The starting design is an antibody Fv set against a HAD hydrolase-like protein from Alistipes.

Target: MNQGVGNKILETLPQRIDRQHVLFFDMDGTLIDTNYANYLSYTQAIQQVLKTESDISYAPDIRFTRMHLKKIFPSLEKAEYEKIIQLKNNFYTEQLSKTELNVAIVQILKKYSKTNTTVLVTNCREDRAVLTLRYHGLFNDFDHKFYRNQYNKYEYALASLRMSPASVFVFENEKTEIENAVSAGIPCENIIYVTP

Starting design: VH: EVQLVESGGGLVQPGGSLRLSCAASGFTFSYAMMDWVRQAPGKGLEWVADVFLALNKKIYNQRFKGRFTLSVDRSKNTLYLQMNSLRAEDTAVYYCARESSNYPGIDYWGQGTLVTVSS VL: DIQMTQSPSSLSASVGDRVTITCKASQDVRRALAWYQQKPGKAPKLLIYSASYLQTGVPSRFSGSGSGTDFTLTISSLQPEDFATYYCQQDSNGLSTFGQGTKVEIK

A model of the two together, with the target as the first chain:
């Protein structure tokens, strides 16, 4: 893991964060690298439903998605698609040991959970997020948790907690979600882009 | 509507055993974090044990290690507390409880079942 | 074990009074502190989670504050239905512990 990113962030944060600030953390790719476990879960499910070995290579910088599945297998029947998704979700539990903490960002979470409100803000399903956080012992480091919903996750969390966007710092690894944080009114300077 | 219904309490002699049941409904049991908490008459709350059902990970209060064990019947959404070698000080109301998935804390409690250990 | 000590053990107050209950942890528990209300013959009910956040349906006269080792539950204007025993709980280390309780009696 890249410890240099975490050290730089830690050195500058005390000058920028006071006790009134709230810290929003994304999970997948920010706190925990789940991409390999997700990939293995999909390839296991595909192999079981379609009785074929997939020729899908792992790419650590690309998350395997449901859209990716449909692009690779455009002729999937609805029943096959639904079964693959069901089995992929079941296989994820078996792949938890393949998930890895981003130590630098976890250290920031642990440090500031002592003095600041910490909030999980993820597009992940509740069951998968809870499972992953409890496996890694991170569940109790958050005062609030927001899971997948139909809204911009940052707008939803801000409204639910009645928080000013100016009081929030965001840790996020996906550029589209950084754009959603800006759209929610969070100052660009308060958004910490987490890179691999 | 989350519901937790305890049963199996009653009168038992010192050295005896009881198994408490907690029937759960109204939520997804298989990834819940479930607790047993007890309260002796006129006394405060005492945490007994918990289990994270998705990983079958059980943690016990050291005071009860070796005497109390958790087990689960997933087909019935039921958590059990097996209590052995019971002593007079184990007399209490035993509550089944569920922890929130959105914040730390027990957001639902059962009504409790009374265990009385007496000759 | 992390010990949780509540003060006072009991108190009497009039309707409308401001009531303050404190909870001290023997070790730093960060913000992993909950408050529960228990009425006679009933199961406990969650009031406050993460030191300061109200559970859904809890009246706004209840508030919580603190972090680390010192925590406070406040009832800004005591109502007759607030007669109860109040408990704090920490779960910062996976080994949950409760305070001994504070009984609030209404004159």
């Amino acid at each position: 893991m890249n410890q240099g990113v975490g050290n730089k962030i830690l050195e500058t944060l005390p000058q920028r964060i006071d006790r009134q600030h709230v810290l929003f953390f994304d999970m997948d790719g920010t706190l925990i690298d789940t991409n390999y476990a997700n990939y293995l879960s999909y390839t296991q499910a595909i192999q079981q439903v379609l009785k074929t070995e997939s020729d899908i290579s792992y790419a650590p910088d690309i998350r395997f998605t449901r859209m990716h599945l449909k692009k690779i297998f455009p002729s999937l029947e609805k029943a096959e698609y639904e079964k693959i998704i069901q089995l992929k979700n079941n296989f994820y539990t078996e792949q938890l040991s393949k998930t890895e903490l981003n130590v630098a960002i976890v250290q920031i979470l642990k440090k500031y959970s002592k003095t600041n409100t910490t909030v999980l803000v993820t597009n992940c399903r509740e069951d998968r997020a809870v499972l992953t956080l409890r496996y890694h012992g991170l569940f109790n480091d958050f005062d609030h948790k927001f899971y997948r919903n139909q809204y911009n996750k940052y707008e939803y969390a801000l409204a639910s907690l009645r928080m000013s966007p100016a009081s929030v710092f965001v840790f996020e690894n996906e550029k589209t979600e950084i754009e959603n944080a800006v759209s929610a009114g969070i100052p660009c300077e308060n958004i910490i882009y987490v890179t691999p | 509507e989350v519901q937790l219904v305890e049963s199996g309490g009653g009168l038992v002699q010192p050295g005896g055993s009881l198994r408490l049941s907690c029937a759960a409904s109204g939520f997804t049991f298989s990834y819940a974090m479930m607790d047993w908490v007890r309260q002796a008459p006129g006394k405060g709350l005492e945490w007994v044990a918990d289990v994270f059902l998705a990983l079958n990970k059980k943690i016990y209060n050291q005071r009860f290690k070796g005497r109390f064990t958790l087990s689960v019947d997933r087909s019935k959404n039921t958590l059990y507390l097996q209590m052995n070698s019971l002593r007079a000080e184990d007399t209490a109301v035993y509550y089944c409880a569920r922890e929130s998935s959105n914040y730390p804390g027990i957001d639902y409690w059962g009504q409790g079942t009374l265990v009385t250990v007496s000759s | 074990d992390i010990q949780m000590t509540q003060s006072p053990s009991s108190l009497s107050a009039s309707v409308g009074d401001r009531v303050t209950i404190t909870c001290k942890a023997s070790q730093d528990v960060r913000r992993a502190l909950a408050w529960y209300q228990q009425k006679p013959g009933k199961a406990p009910k969650l009031l406050i989670y993460s030191a300061s956040y109200l559970q859904t349906g809890v009246p706004s006269r209840f508030s919580g504050s603190g972090s680390g080792t010192d925590f406070t539950l406040t009832i800004s204007s005591l109502q007759p239905e607030d007669f109860a025993t109040y408990y704090c709980q920490q779960d910062s280390n996976g080994l949950s512990t409760f305070g001994q309780g504070t009984k609030v009696e209404i004159k």

Residues are numbered sequentially along each chain, not by an antibody convention. Structures are computed, and every effect on binding comes from a calculated assessment of the interface rather than from an experiment.

The heavy chain covers a target helix. Heavy Tyr31 lies against Glu126 and Asp127, while heavy Met33, Phe52 and Leu55 together cover Val130, Leu131, Arg134 and Tyr135. In CDR-H3, heavy Glu99 forms a salt bridge with target Arg134, heavy Ser101 hydrogen-bonds to Glu126 and Tyr147, and heavy Asn102 bonds to the backbone of Lys145 in a target strand.

The light chain meets a more polar surface. Light Asp28, Arg30 and Arg31 form salt bridges with target Lys114, Asp141 and Asp143, respectively. Light Tyr49 and Tyr53 rest on target His144, and the backbone of light Asp91 bonds to Asn140. This design is the first template, the best design so far, on which edits are made and against which they are judged.

## Variant 1

Heavy M33G and F52W, with light Y49L and Y53H, greatly reduce predicted binding. No reliable pose emerges, so the new contacts are unknown. The edits disturb both the cover over target Arg134 and the aromatic pair on His144, and either could matter.

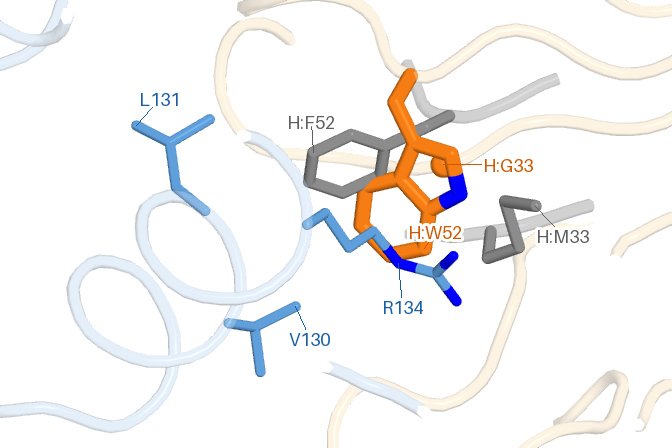
Heavy F52W and M33G near target Val130, Leu131 and Arg134, with old side chains gray, new ones orange and target residues blue. These views use one predicted model apiece and draw its polar contacts as dashes; the discussion ignores those that don't recur across predictions.

## Variant 2

With heavy S101D, the design is predicted to bind worse. Serine hydrogen-bonds to target Glu126. Aspartate keeps the backbone bond to Tyr147 and adds contact with Val130, but it places a negative charge beside Glu126. Trading a hydrogen bond for repulsion probably explains the loss.

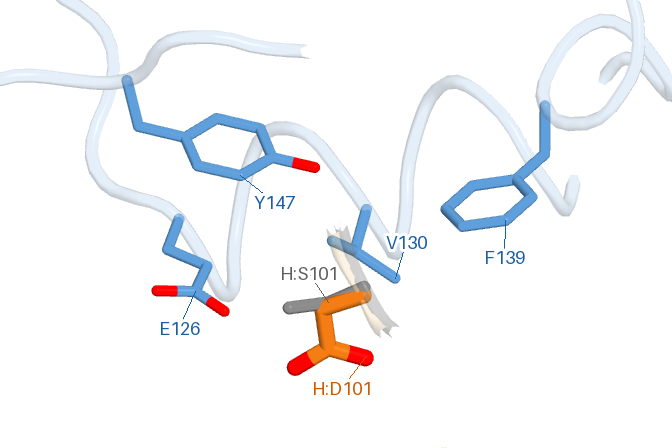
Heavy S101D with target Glu126, Val130, Phe139 and Tyr147.

## Variant 3

Heavy P104A with light Y53N underperforms badly in silico. Heavy Pro104 only grazes target Asn140, Phe142 and Asp143, and alanine makes no lasting contact. Light Asn53 gives up tyrosine's hydrogen bond to target Thr117 for one to His144. These modest changes do not explain so large a drop, though losing proline may loosen CDR-H3.

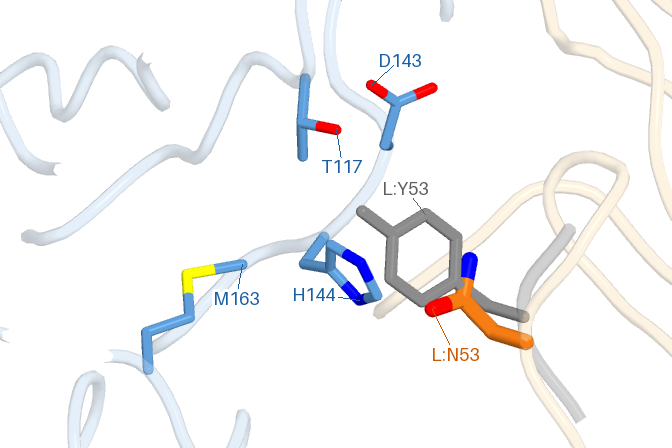
Light Y53N with target Thr117, Asp143, His144 and Met163.

## Variant 4

Heavy N102F and light R30K improve predicted binding. Heavy Phe102 loses asparagine's side-chain bond to target Lys145 but keeps the bond between the backbones, and its ring settles against Tyr147. Light Lys30 preserves the salt bridge with target Asp141, although it leaves Ser113 and approaches the positive Lys110. The aromatic packing is a plausible source of the gain, but neither edit is tested alone. This variant becomes the template.

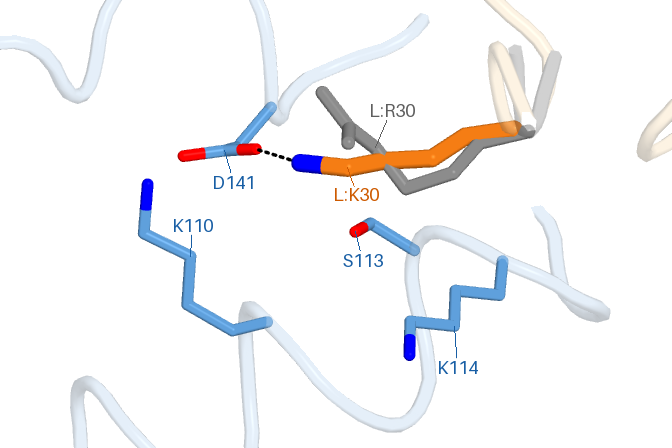
Light R30K with target Lys110, Ser113, Lys114 and Asp141.

## Variant 5

Combining heavy L55F, S101A and Y103M with light Y53R gives much worse predicted binding. The complex cannot be placed with confidence. Heavy Ala101 lacks the hydroxyl that bonds to target Glu126, and heavy Phe55 needs more room than leucine at Leu131 and Tyr135, but the blame cannot be assigned.

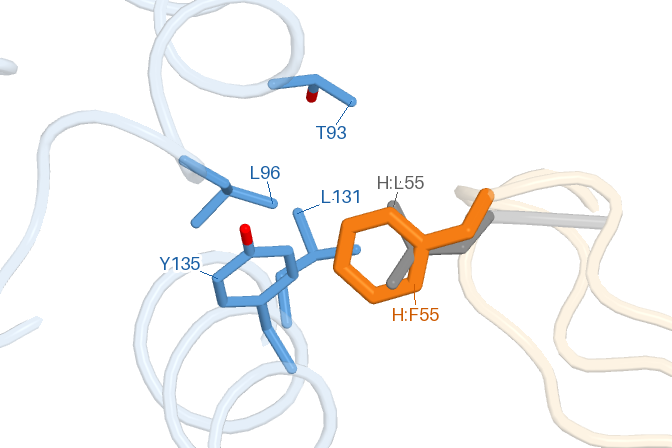
Heavy L55F with target Thr93, Leu96, Leu131 and Tyr135.

## Variant 6

For heavy F52W and E99K with light K30I and D91E, predicted binding is reduced. Heavy Lys99 loses the salt bridge to target Arg134, and light Ile30 loses the one to Asp141. Heavy Trp52 shifts from target Val130 toward Tyr135, while light Glu91 keeps the backbone bond to Asn140.

Nearby, heavy Leu55 reaches target Leu96, the heavy Ser100 backbone bonds to Arg134, and heavy Phe102 changes how it bonds to Lys145. These adjustments apparently do not make up for the missing charge pairs.

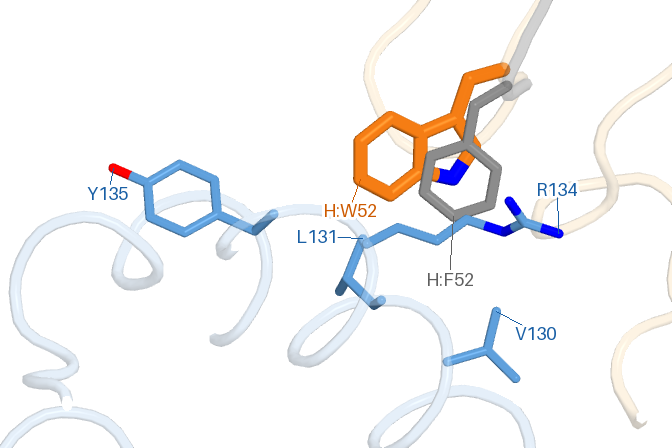
Heavy F52W with target Val130, Leu131, Arg134 and Tyr135.

## Variant 7

Heavy Y31H with light Y53H underperforms the template in silico. Heavy His31 still touches target Asp127 but lacks the hydrogen bond and packing that tyrosine has with Glu126 in the template. Light His53 bonds to target His144 instead of Thr117, and light Ser50 loses its bond to the Asp143 backbone. The cost could arise on either chain.

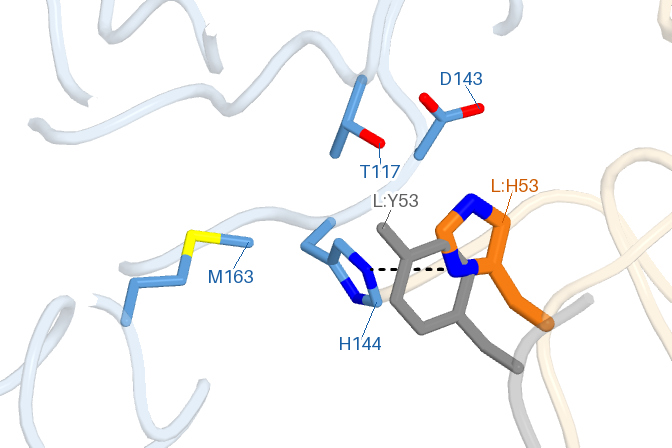
Light Y53H with target Thr117, Asp143, His144 and Met163.

## Variant 8

Light S50E and Y53F sharply reduce predicted binding. There is no trustworthy pose to inspect. Light Ser50 normally sits against target Asp143 and bonds to its backbone, so a longer, negative glutamate could be both crowded and repelled. Light Phe53 also lacks the hydroxyl that reaches target Thr117.

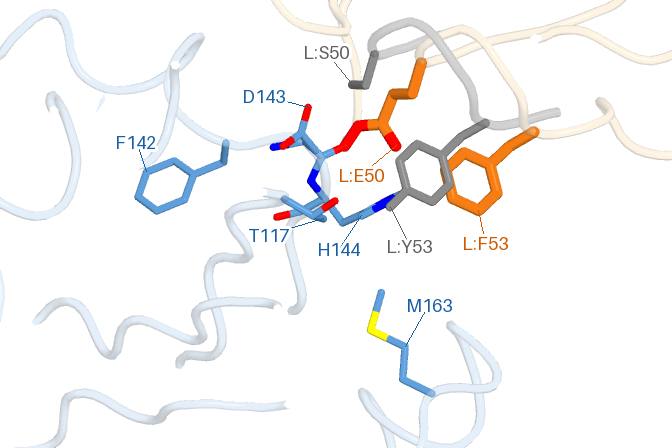
Light Y53F and S50E with target Thr117, Phe142, Asp143, His144 and Met163.

## Variant 9

The pairing of heavy L55I and light Y49F is predicted to bind worse. Isoleucine branches closer to the backbone than leucine, and it only skims the target where leucine rests on Leu131 and Tyr135. Light Phe49 stays on target His144 but cannot make the hydrogen bond that tyrosine makes in the template. Each conservative edit removes something, and both may contribute.

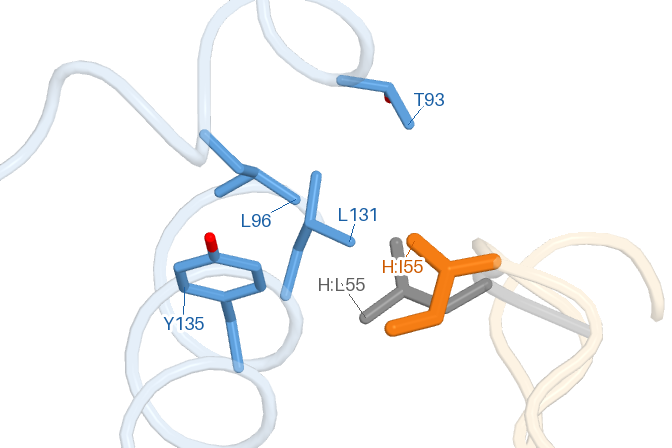
Heavy L55I with target Thr93, Leu96, Leu131 and Tyr135.

## Variant 10

Light Y53S leaves predicted binding about unchanged. Serine gives up the ring's packing and the bond to target Thr117, and hydrogen-bonds to His144 instead. The ring thus appears dispensable, which suggests that the accompanying edits matter in earlier variants that change this position. The template keeps tyrosine.

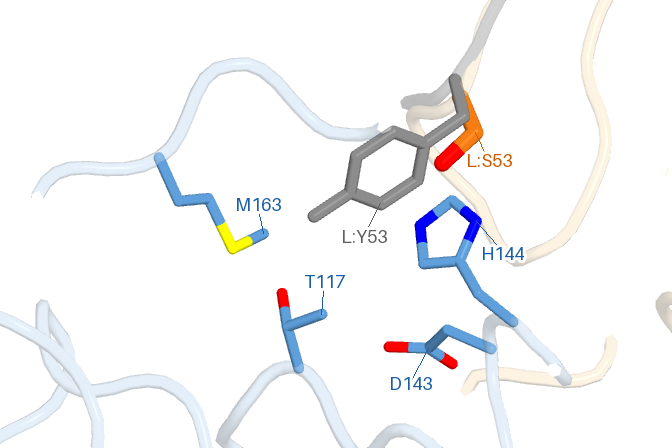
Light Y53S with target Thr117, Asp143, His144 and Met163.

## Variant 11

Heavy Y31L and E99S, together with light S50V and Y53Q, underperform by a wide margin in silico. The pose is too uncertain to read. The new side chains cannot reproduce the template's bonds from heavy 31 to target Glu126, heavy 99 to Arg134, or light 50 to Asp143, so the losses may accumulate.

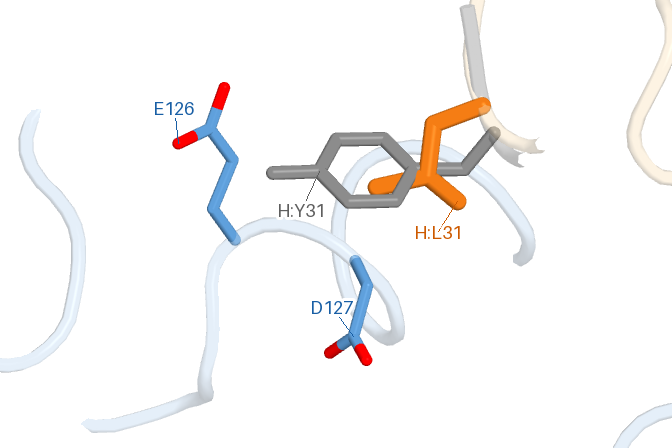
Heavy Y31L with target Glu126 and Asp127.

## Variant 12

With light A32V, the design outperforms the template in silico. Alanine scarcely reaches target Asn140, whereas valine packs against it. The added methyl groups probably fill a small gap, showing that even a polar residue offers surface for packing. This variant is the new template.

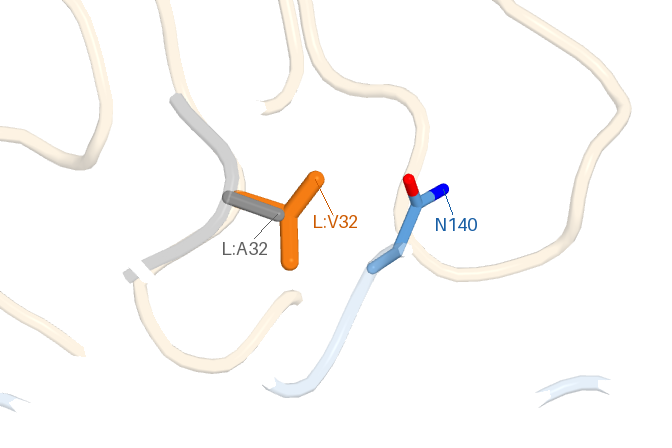
Light A32V with target Asn140.

## Variant 13

Heavy Y103F makes no appreciable difference to predicted binding. Either ring only brushes target Phe139, Asp143 and Lys145, so the hydroxyl seems to do little at the interface. The template stays as it is.

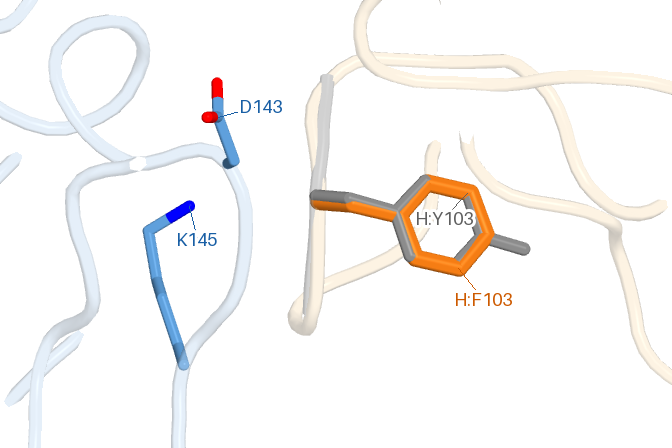
Heavy Y103F with target Asp143 and Lys145.

## Variant 14

After heavy Y31E, predicted binding is greatly reduced. Tyrosine lies on target Glu126 and Asp127 and bonds to the former, while glutamate holds no stable contact. Repulsion from this acidic patch is the likely cause, much as with aspartate at heavy 101.

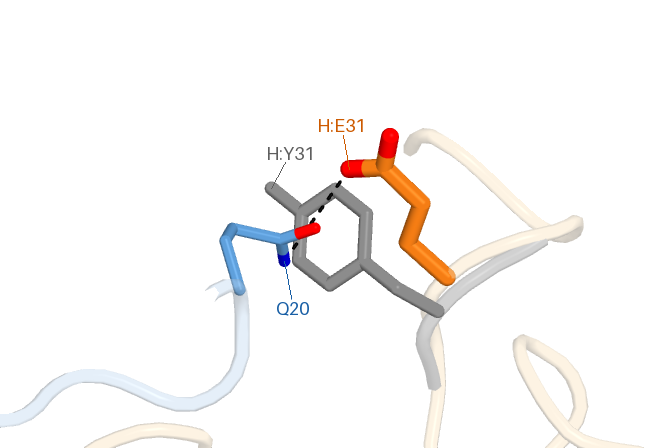
Heavy Y31E with target Gln20, the old binder overlaid on the new pose.

## Variant 15

Heavy Y31R, S100W and F102Y with light S50H are predicted to bind far worse. No dependable pose is found. Arginine might suit the acidic patch, but tryptophan and histidine add considerable bulk in place of serines near target Arg134 and Asp143. Crowding is possible, though no edit is isolated.

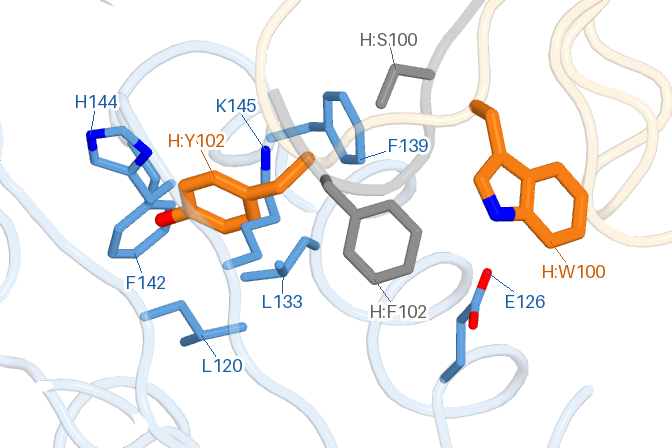
Heavy F102Y and S100W overlaid on the template's pose, with target Leu120, Glu126, Leu133, Phe139, Phe142, His144 and Lys145.

## Variant 16

Heavy P104W causes a large reduction in predicted binding. In this template proline packs against target Asn140, but tryptophan finds no consistent contact and the binder shifts. Heavy Tyr31 leaves target Glu126, and light Tyr49 loses its bond to His144. Since alanine here also belongs to a poor variant, proline's control of loop shape may matter as well as its size.

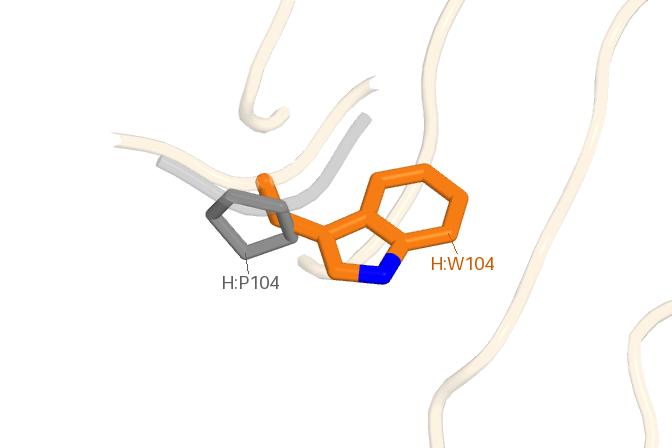
Heavy P104W, with the old binder overlaid on the new pose and no target residue near enough to draw.

## Variant 17

With heavy Y31N, A54P and Y103F plus light D28P, predicted binding is improved. Heavy Asn31 lets go of target Glu126 and only grazes Asp127. Heavy Pro54 and Phe103 remain marginal contacts, and light Pro28 loses what is by now a faint touch on target Lys114.

The contacts do not explain the gain. The prolines may stiffen their loops, but only heavy Y103F has been tried alone, with no clear effect. Tolerance of asparagine at heavy 31 supports the idea that glutamate's charge is the trouble there. All these edits are carried forward.

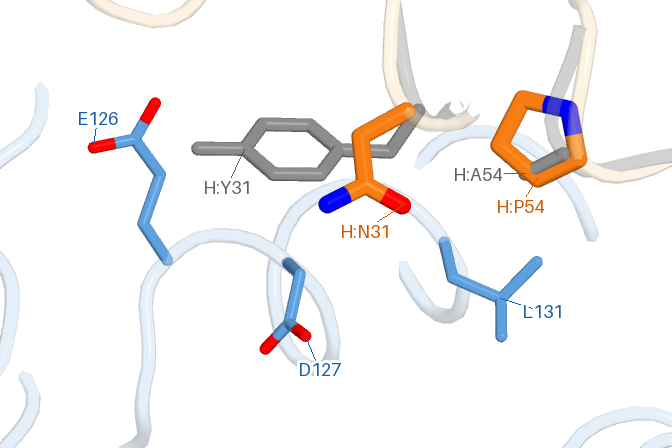
Heavy Y31N and A54P with target Glu126, Asp127 and Leu131.

## The final design

Variant 17 is the best overall, with a confidently modelled interface and far better predicted binding than the start. It carries heavy Y31N, A54P, N102F and Y103F, and light D28P, R30K and A32V.

Final design: VH: EVQLVESGGGLVQPGGSLRLSCAASGFTFSNAMMDWVRQAPGKGLEWVADVFLPLNKKIYNQRFKGRFTLSVDRSKNTLYLQMNSLRAEDTAVYYCARESSFFPGIDYWGQGTLVTVSS VL: DIQMTQSPSSLSASVGDRVTITCKASQPVKRVLAWYQQKPGKAPKLLIYSASYLQTGVPSRFSGSGSGTDFTLTISSLQPEDFATYYCQQDSNGLSTFGQGTKVEIK

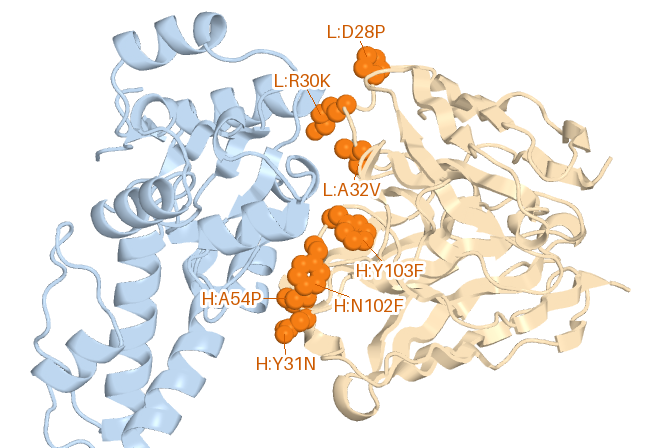
The whole final complex, with the target pale blue, the binder pale orange and side chains that differ from the start as orange spheres.

## What this target wants

On the target helix, the predictions favor hydrophobic cover from heavy Met33, Phe52 and Leu55, an acid at heavy 99 facing Arg134, and a small hydrogen-bonding residue at heavy 101 facing Glu126. They also favor heavy Phe102, which bonds through its backbone to target Lys145 and packs on Tyr147.

Around target Asn140, the best models use compact nonpolar residues, light Val32 and heavy Pro104. They keep positive residues at light 30 and 31 for target Asp141 and Asp143, a small serine at light 50, and light Tyr49 on His144. Many of these preferences rest on grouped edits or retained contacts, so they are less certain than the gain from light Val32.

Light 53 tolerates serine, heavy 103 accepts either tyrosine or phenylalanine, and heavy 31 need not be aromatic. The clearest things to avoid, according to the predictions, are acidic side chains at heavy 31 or 101, beside the target's Glu126, and bulky tryptophan in place of heavy Pro104.